User: The target is the prephenate dehydratase domain of Petunia hybrida arogenate dehydratase 2: RVAYQGVRGAYSESAAEKAYPNCEAVPCEQFDTAFEAVERWLVDRAVLPIENSLGGSIHRNYDLLLRHRLHIVGEVKLAIRHCLLANNGVKIEDLKRVLSHPQALAQCENNLTKLGLVREAVDDTAGAAKYIAFQQLKDAGAVASLAAARIYGLNVLAQDIQDDSDNVTRFLMLAR

The starting nanobody, numbered sequentially, is: QVQLVESGGGLVQPGGSLRLSCAASGFTDYPFSDYAMGWFRQAPGQGLEAVAAISSNGDLTYYADSVKGRFTISRDNSKNTLYLQMNSLRAEDTAVYYCAANRIWIQGLSDFFEYWGQGTLVTVSS

Modelled complex:
Amino acid sequence: RVAYQGVRGAYSESAAEKAYPNCEAVPCEQFDTAFEAVERWLVDRAVLPIENSLGGSIHRNYDLLLRHRLHIVGEVKLAIRHCLLANNGVKIEDLKRVLSHPQALAQCENNLTKLGLVREAVDDTAGAAKYIAFQQLKDAGAVASLAAARIYGLNVLAQDIQDDSDNVTRFLMLAR
Amino acid sequence: QVQLVESGGGLVQPGGSLRLSCAASGFTDYPFSDYAMGWFRQAPGQGLEAVAAISSNGDLTYYADSVKGRFTISRDNSKNTLYLQMNSLRAEDTAVYYCAANRIWIQGLSDFFEYWGQGTLVTVSS
Repeated sequence: RVAYQGVRGAYSESAAEKAYPNCEAVPCEQFDTAFEAVERWLVDRAVLPIENSLGGSIHRNYDLLLRHRLHIVGEVKLAIRHCLLANNGVKIEDLKRVLSHPQALAQCENNLTKLGLVREAVDDTAGAAKYIAFQQLKDAGAVASLAAARIYGLNVLAQDIQDDSDNVTRFLMLAR
Repeated sequence: QVQLVESGGGLVQPGGSLRLSCAASGFTDYPFSDYAMGWFRQAPGQGLEAVAAISSNGDLTYYADSVKGRFTISRDNSKNTLYLQMNSLRAEDTAVYYCAANRIWIQGLSDFFEYWGQGTLVTVSS
């Protein structure tokens, strides 16, 4: 069992599965919860994003490493390939707005502007995909992973819409 | 610089088939296998219409509603070649067909495609 921060379809889930094939990935609302789950023997490992090639170091997660007595037992790199997602039957022309985490929106700034979409910030990428799917929104898309599209039954209108092709996140594997 | 060269166009009767090819060369910064590819067409007096698109590794495809079930896009990254198998051709498929390449895979938007071929004419007529 491998804890990660986010919901099903998050990039952290993909990182857990890349590091530990056939693992049971366990979503946590906050990074603190994932650390505590390892410390309390509820899970075997946690994955923690620490650096993105475009966004730099994730300073809060360094602070969590210092405050907790977990060991770094590995590292995995995941290429971040942002997709524009929408409900089935929705075309790019139908979209007025796009939802995602502010960092994902910033990484796709030029391409989203070229598409004429109004950007709306939400807490995370996979959550944006889940939201548009559950609410059956027809005028909104989400920026998220291909995995999120498959999990929430969404159509992929575009892939690799990040402005810079070198978008890689480093994840640390944590254990007691 | 990147060059895309289409071939396989010609005259065909309604109901017939053609296979278009697009040979790609001149990639320096990124290999062919990093590019999404698409087929577009332009009938006389009409605007450019997206026909099909395929992602860099082939796991995503798009087809315009007018060609679904009749056309199949494919690619061979070892040969730097894009294909369009066109079956059950109709008169309204008559157009110049263009191969296009871009780092982004996208449905239906020609403005995103960076490199274009010169086109190959397909005529469907009795």

All structures and binding effects here are computed, and none of these binders has been made or assayed.

What does Asn57Ala + Phe112Glu do to the binder?

Model: Predicted binding is weaker. In CDR3, Phe112 rests against target Asn111, Lys114 and Leu115, while Asn57 in CDR2 only grazes target Arg81. The mutant has no reliable placement. A charge may suit that partly nonpolar patch poorly, but neither substitution is isolated.

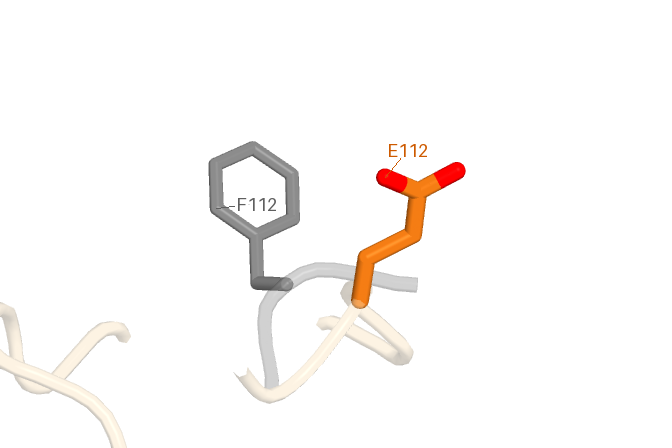
Phe112Glu with the old binder overlaid on the new pose, old side chain gray and new orange; target residues, otherwise blue, are too distant to draw. Here and below, any dashes link polar atoms that lie close in one sampled model; a bond that most other predictions lack is treated as absent in the text.

User: What about Arg103Gln + Trp105Asn + Gln107Met?

Model: Computed binding drops sharply. In the starting CDR3, Arg103 hydrogen-bonds to target Ser165, while Trp105 and Gln107 lie along the target strand from Val156 to Gln159 and pair with its backbone. With all three replaced, the binder's position is uncertain.

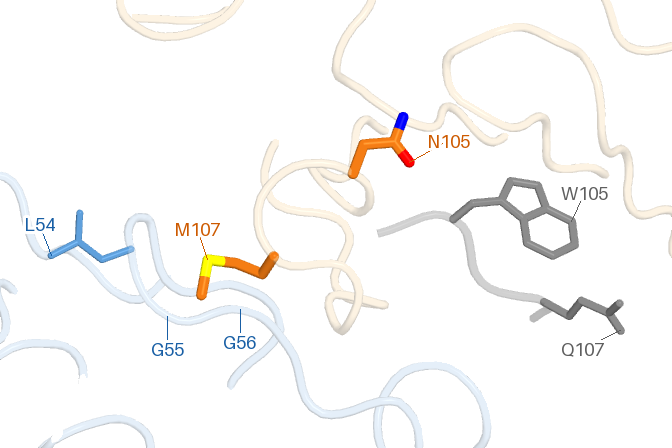
Gln107Met and Trp105Asn, old binder overlaid on the new pose, with target Leu54, Gly55 and Gly56.

User: And Leu60Ala + Arg103Gln + Gln107Tyr?

Model: This mutant comes out far behind in the prediction. Leu60 in CDR2 covers target Val156 and Gln159. Shortening it while altering two CDR3 contacts may undermine the fit along the strand, though no dependable pose shows how.

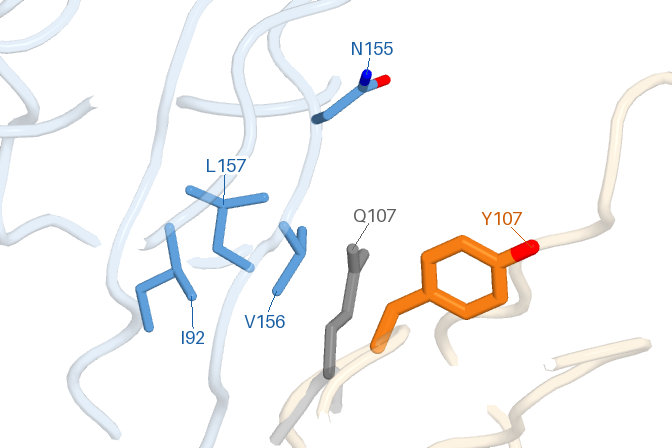
Gln107Tyr with target Ile92, Val156 and Leu157.

User: How does Trp105Phe + Gln107Thr fare?

Model: Predicted binding is improved, and this becomes the template, the design on which mutants are built. Phe105 covers less of the strand than tryptophan but keeps target Ala158 and Gln159, including the backbone bond to Gln159. Thr107 retains the backbone pairing with target Leu157, and its side chain bonds to that residue's backbone, whereas glutamine reaches target Val156. Either substitution could be responsible.

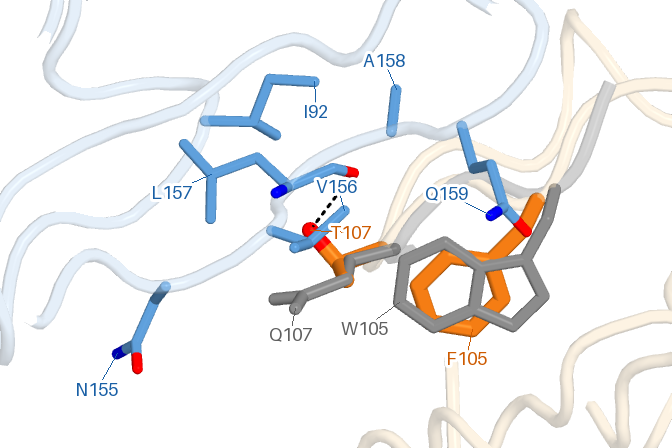
Trp105Phe and Gln107Thr with target Ile92 and Asn155 through Gln159.

User: What happens with Thr107Gln + Asp111Asn?

Model: Computed binding goes up, making this the template. Gln107 regains its bond to target Val156. Binder Asn111 forms a backbone hydrogen bond to target Lys114, which the previous template's aspartate only brushes. Since position 107 simply reverts, Asp111Asn is a plausible contributor, though it is not isolated.

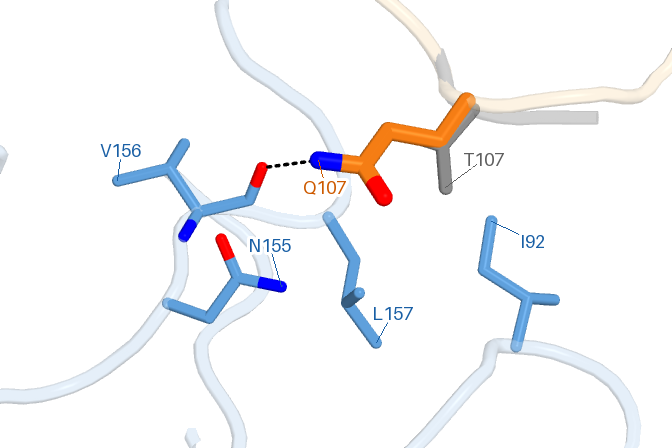
Thr107Gln with target Ile92, Val156 and Leu157.

User: And Phe105Tyr + Asn111Gln?

Model: Predicted binding is essentially unchanged, so the template stays. Tyr105 makes the same strand contacts as phenylalanine, suggesting that either ring fits. Gln111 loses the bond to target Lys114, while binder Ser56 gains one to target Arg81.

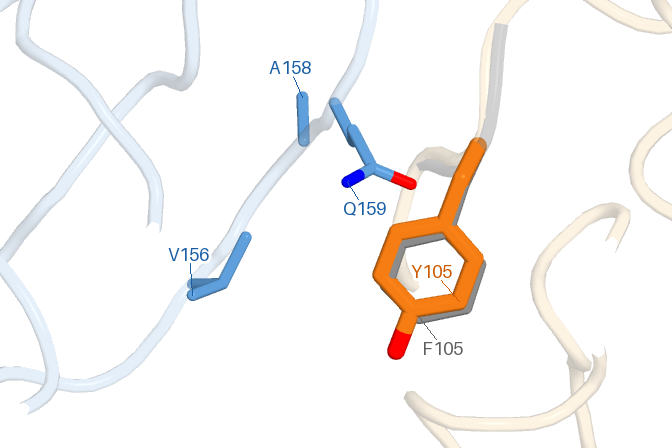
Phe105Tyr with target Val156, Ala158 and Gln159.

User: What does Arg103Tyr + Phe112Ile do?

Model: It greatly reduces predicted binding. The template's Arg103 only skims target Asp160 and Ser165, whereas Phe112 sits against target Lys114 and Leu115. Branched isoleucine may be a poor stand-in for a flat ring, but the mutant cannot be placed reliably, and Tyr103 may also matter.

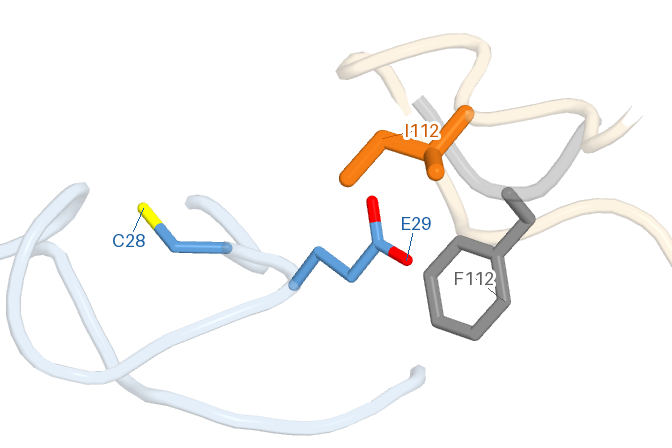
Phe112Ile, old binder overlaid on the new pose, with target Cys28 and Glu29.

User: How about Ser55Gln + Ile106Trp?

Model: Predicted binding is much weaker. Ile106 nestles against target Ile92 and Ala158, and Ser55 lightly meets target Gln159. Both replacements are larger, so crowding is a reasonable guess, without a trustworthy pose to confirm it.

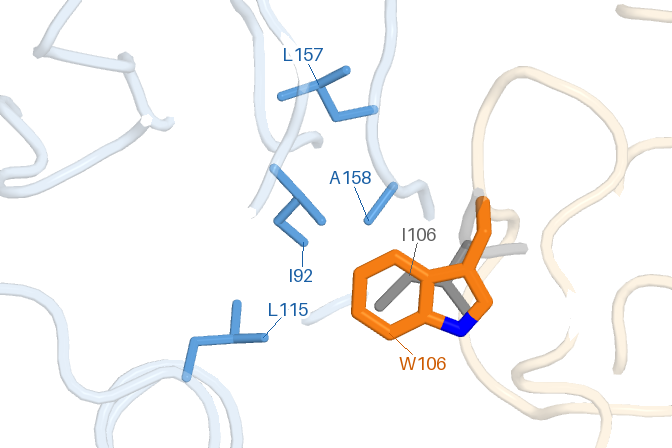
Ile106Trp with target Ile92, Leu115, Leu157 and Ala158.

User: And Tyr30Ser + Leu109Phe?

Model: The prediction is about level, and the template stays. Phe109 keeps leucine's contact with target Ile92 and adds target Leu115. In CDR1, Ser30 gives up tyrosine's faint contact with target Ser165, which now bonds to binder Arg103. The added contacts bring no net gain.

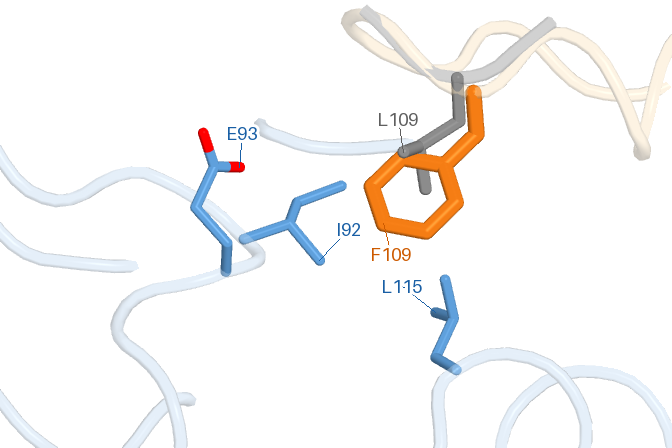
Leu109Phe with target Ile92, Glu93 and Leu115.

User: What about Asp59Glu + Ile104Ser?

Model: Computed binding goes down. Asp59's salt bridge to target Arg150 fades to a glancing contact with glutamate. Ile104 lies against target Asp160 and Ile161, whereas serine bonds to the Asp160 backbone. Binder Ser56 and Arg103 gain hydrogen bonds, but Leu60 loses target Leu146, and Ile106 loses target Ile92 and Ala158. The polar gains apparently fail to repay the lost nonpolar contact.

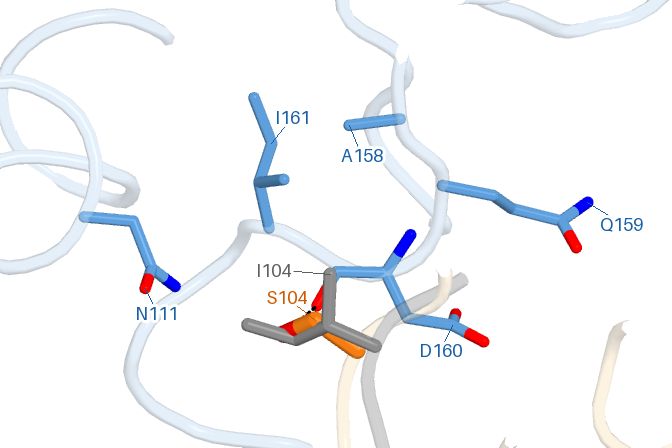
Ile104Ser with target Asn111, Asp160 and Ile161.

User: How does Phe105Asn + Leu109Phe do?

Model: It falls far behind in the prediction, with no well-defined pose. Leu109Phe is tolerated alongside Tyr30Ser, so suspicion falls on position 105, where a small amide probably cannot replace the ring lying over target Ala158 and Gln159.

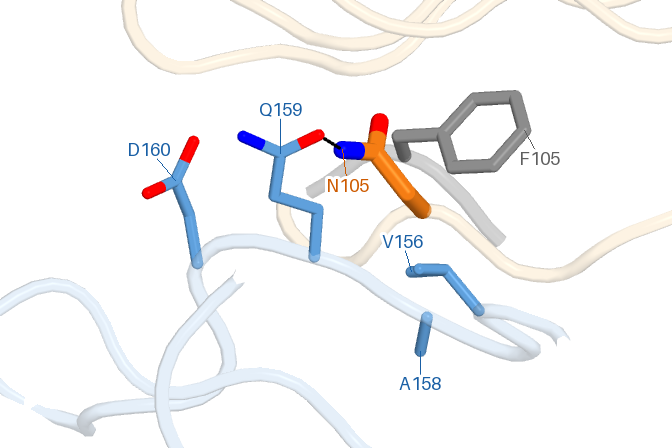
Phe105Asn with target Val156, Ala158, Gln159 and Asp160.

User: And Ser56Asp + Asp59Glu + Gln107Thr?

Model: Predicted binding is stronger, and all three enter the template. Where serine only grazes target Arg81, Asp56 forms a salt bridge, despite the like charge of target Asp160 nearby. Glu59 preserves the bridge to target Arg150, and Thr107 moves its side-chain bond from the backbone of target Val156 to that of Leu157. The new charge pair is a plausible explanation, but its share is not separable.

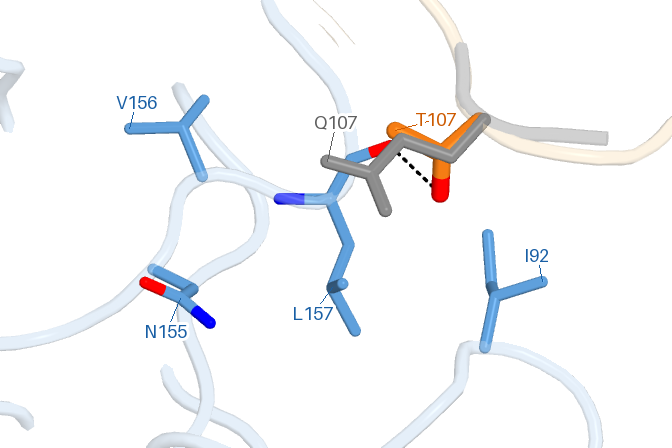
Gln107Thr with target Ile92, Val156 and Leu157.

User: What comes of Leu60Tyr + Arg103His + Phe112Thr?

Model: Computed binding falls steeply, and the pose becomes uncertain. Arg103's contacts are slight here, but Leu60 meets target Val156 and Gln159, and Phe112 meets the target helix carrying Asn111, Lys114 and Leu115. Disturbing both nonpolar contacts may explain the loss.

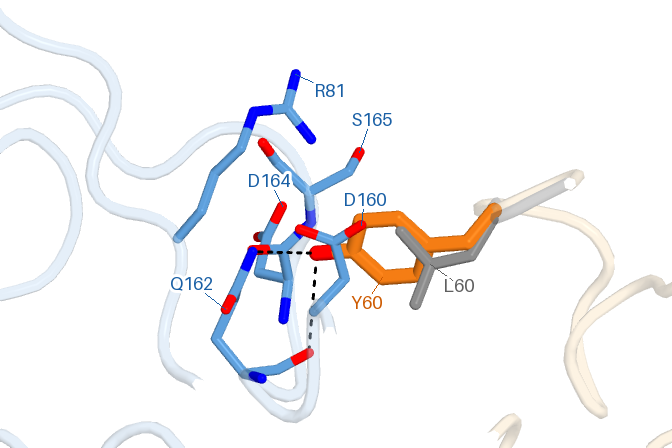
Leu60Tyr, old binder overlaid on the new pose, with target Arg81, Asp160 and Ser165.

User: And Asp56Tyr + Thr107Val + Phe112Met?

Model: Predicted binding is greatly reduced. Tyr56 touches target Arg81 and Gln159 but trades the salt bridge for a hydrogen bond. Val107 keeps the backbone pairing with target Leu157 yet lacks threonine's bonding hydroxyl, and Met112 scarcely reaches the helix. Binder Ile104 gains target Asn111, but Ile106 loses its contacts, and framework Asp65 loses its salt bridge to target Lys91. The damage may well be shared.

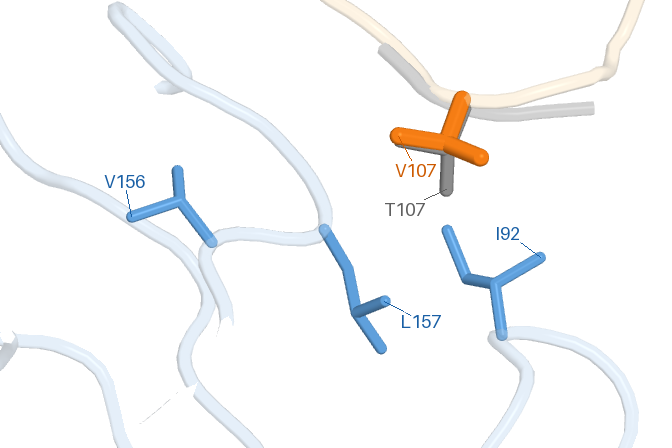
Thr107Val with target Ile92, Val156 and Leu157.

User: What about Asp56Ser + Thr107Gln?

Model: This one comes out behind in the prediction. Ser56 offers target Arg81 only a hydrogen bond, Gln107 reaches back to target Val156, and Phe112 loses target Asn111. Because Glu59 remains, the result supports Asp56 and Thr107 as a pair.

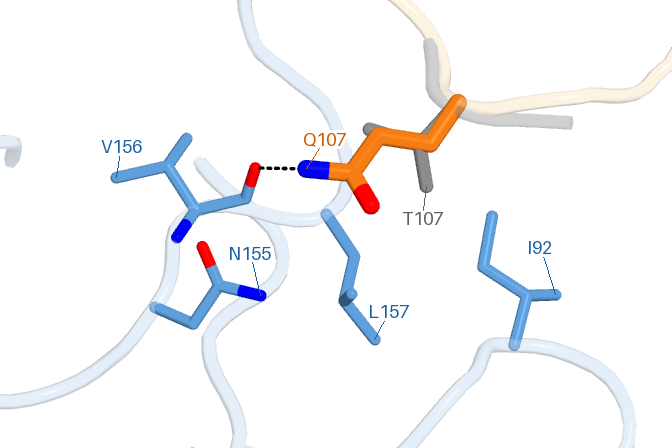
Thr107Gln with target Ile92, Val156 and Leu157.

User: What does Glu114His do?

Model: Computed binding holds about steady, and the template stays. Neither residue at this CDR3 position has a lasting target contact. Binder Glu59 loses its bridge to target Arg150, suggesting that this pairing is dispensable.

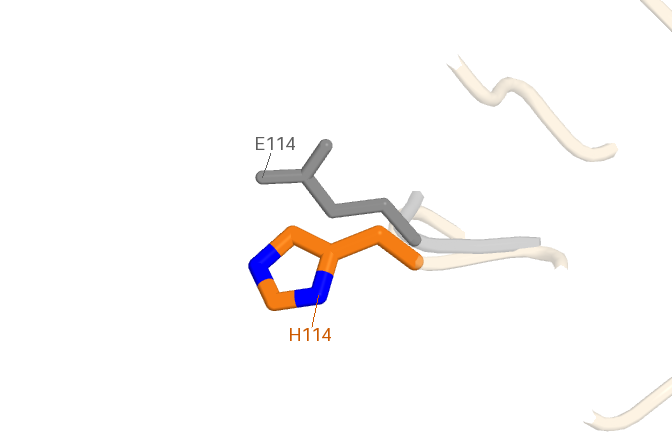
Glu114His, with no target residue close enough to draw.

User: And Ile104Val?

Model: Predicted binding is about the same, so Ile104 stays. Valine keeps the contacts with target Asp160 and Ile161, and binder Arg103 gains a bond to target Ser165. A smaller branched nonpolar side chain seems sufficient.

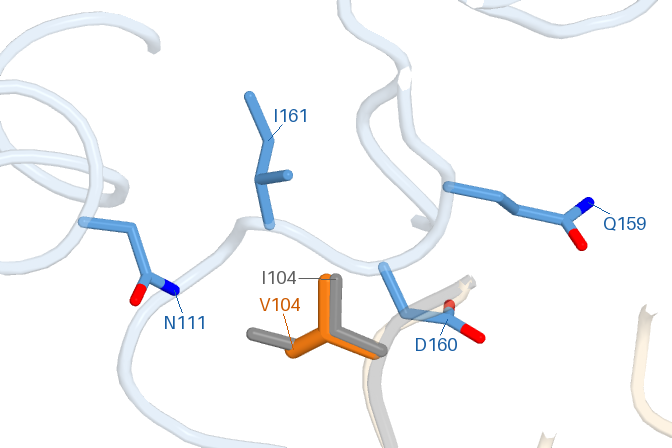
Ile104Val with target Asn111, Gln159, Asp160 and Ile161.

User: How about Leu60Tyr + Phe112Met?

Model: Predicted binding is far weaker, with no convincing placement. Tyrosine may be too bulky where leucine meets target Val156 and Gln159, and flexible methionine may cover the target helix less well than phenylalanine. Their separate costs are unknown.

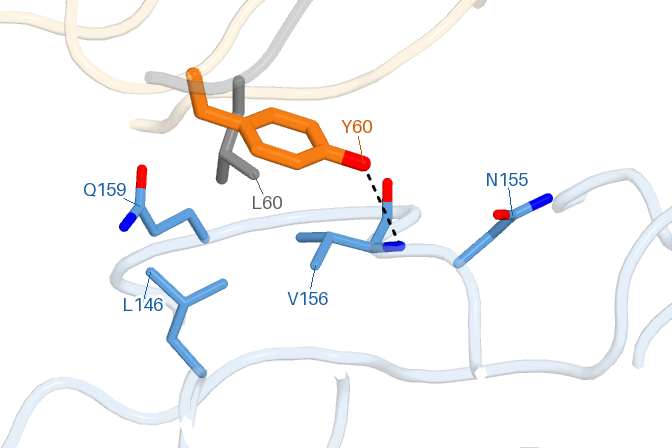
Leu60Tyr with target Leu146, Val156 and Gln159.

User: And Asn102Ser?

Model: Computed binding goes up slightly, and Ser102 joins the template. Neither residue at this CDR3 position holds a steady contact with the target, so the contacts do not explain the gain.

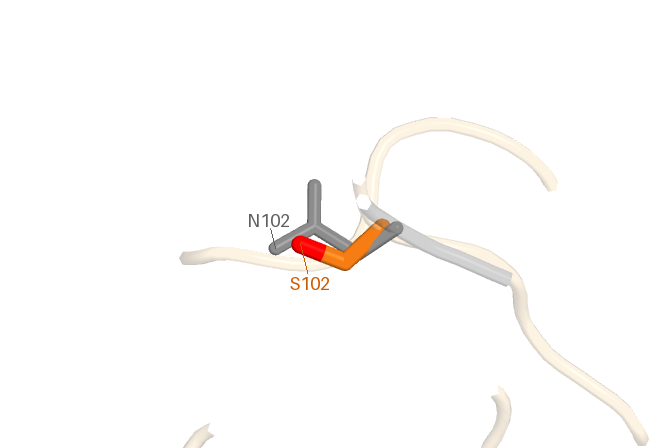
Asn102Ser, with no target residue close enough to draw.

User: Which design is best overall, and what does this target want?

Model: The best carries Ser56Asp + Asp59Glu + Asn102Ser + Trp105Phe + Gln107Thr + Asp111Asn. It has a confidently modelled interface and far stronger predicted binding than the start. Its sequence is: QVQLVESGGGLVQPGGSLRLSCAASGFTDYPFSDYAMGWFRQAPGQGLEAVAAISDNGELTYYADSVKGRFTISRDNSKNTLYLQMNSLRAEDTAVYYCAASRIFITGLSNFFEYWGQGTLVTVSS

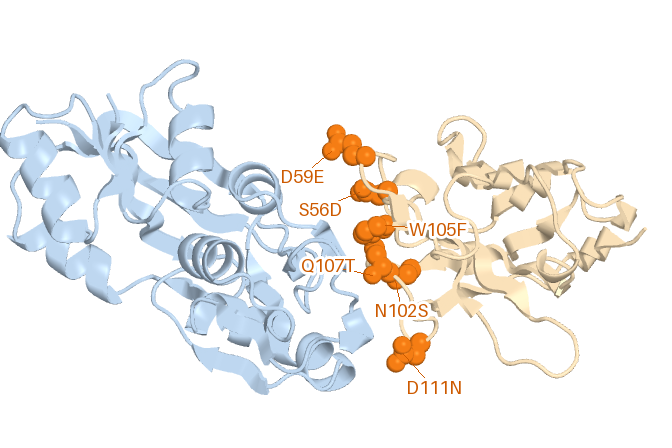
The final complex, target pale blue and binder pale orange, with side chains that differ from the start as orange spheres.

The predictions favor a CDR3 whose backbone pairs with target Leu157 and Gln159 through binder positions 107 and 105. Position 105 suits an aromatic ring. Position 107 suits a side chain that hydrogen-bonds to the strand, with threonine and glutamine each appearing in improved mutants.

Around that pairing, they favor nonpolar contacts: Leu60 on target Leu146, Val156 and Gln159, isoleucine or valine at 104 beside target Asp160, Ile106 on target Ile92 and Ala158, leucine or phenylalanine at 109 on target Ile92, and Phe112 on target Asn111, Lys114 and Leu115. Acidic binder residues at 56, 59 and 65 meet target Arg81, Arg150 and Lys91 respectively, though the Arg150 bridge seems optional. Binder Asn111 bonds through its backbone to target Lys114, while Arg103's bond to target Ser165 comes and goes.

The predictions disfavor small polar residues at 104 or 105, tryptophan at 106, and the replacements tried for Leu60 and Phe112, although each of these warnings rests on mutants with several substitutions.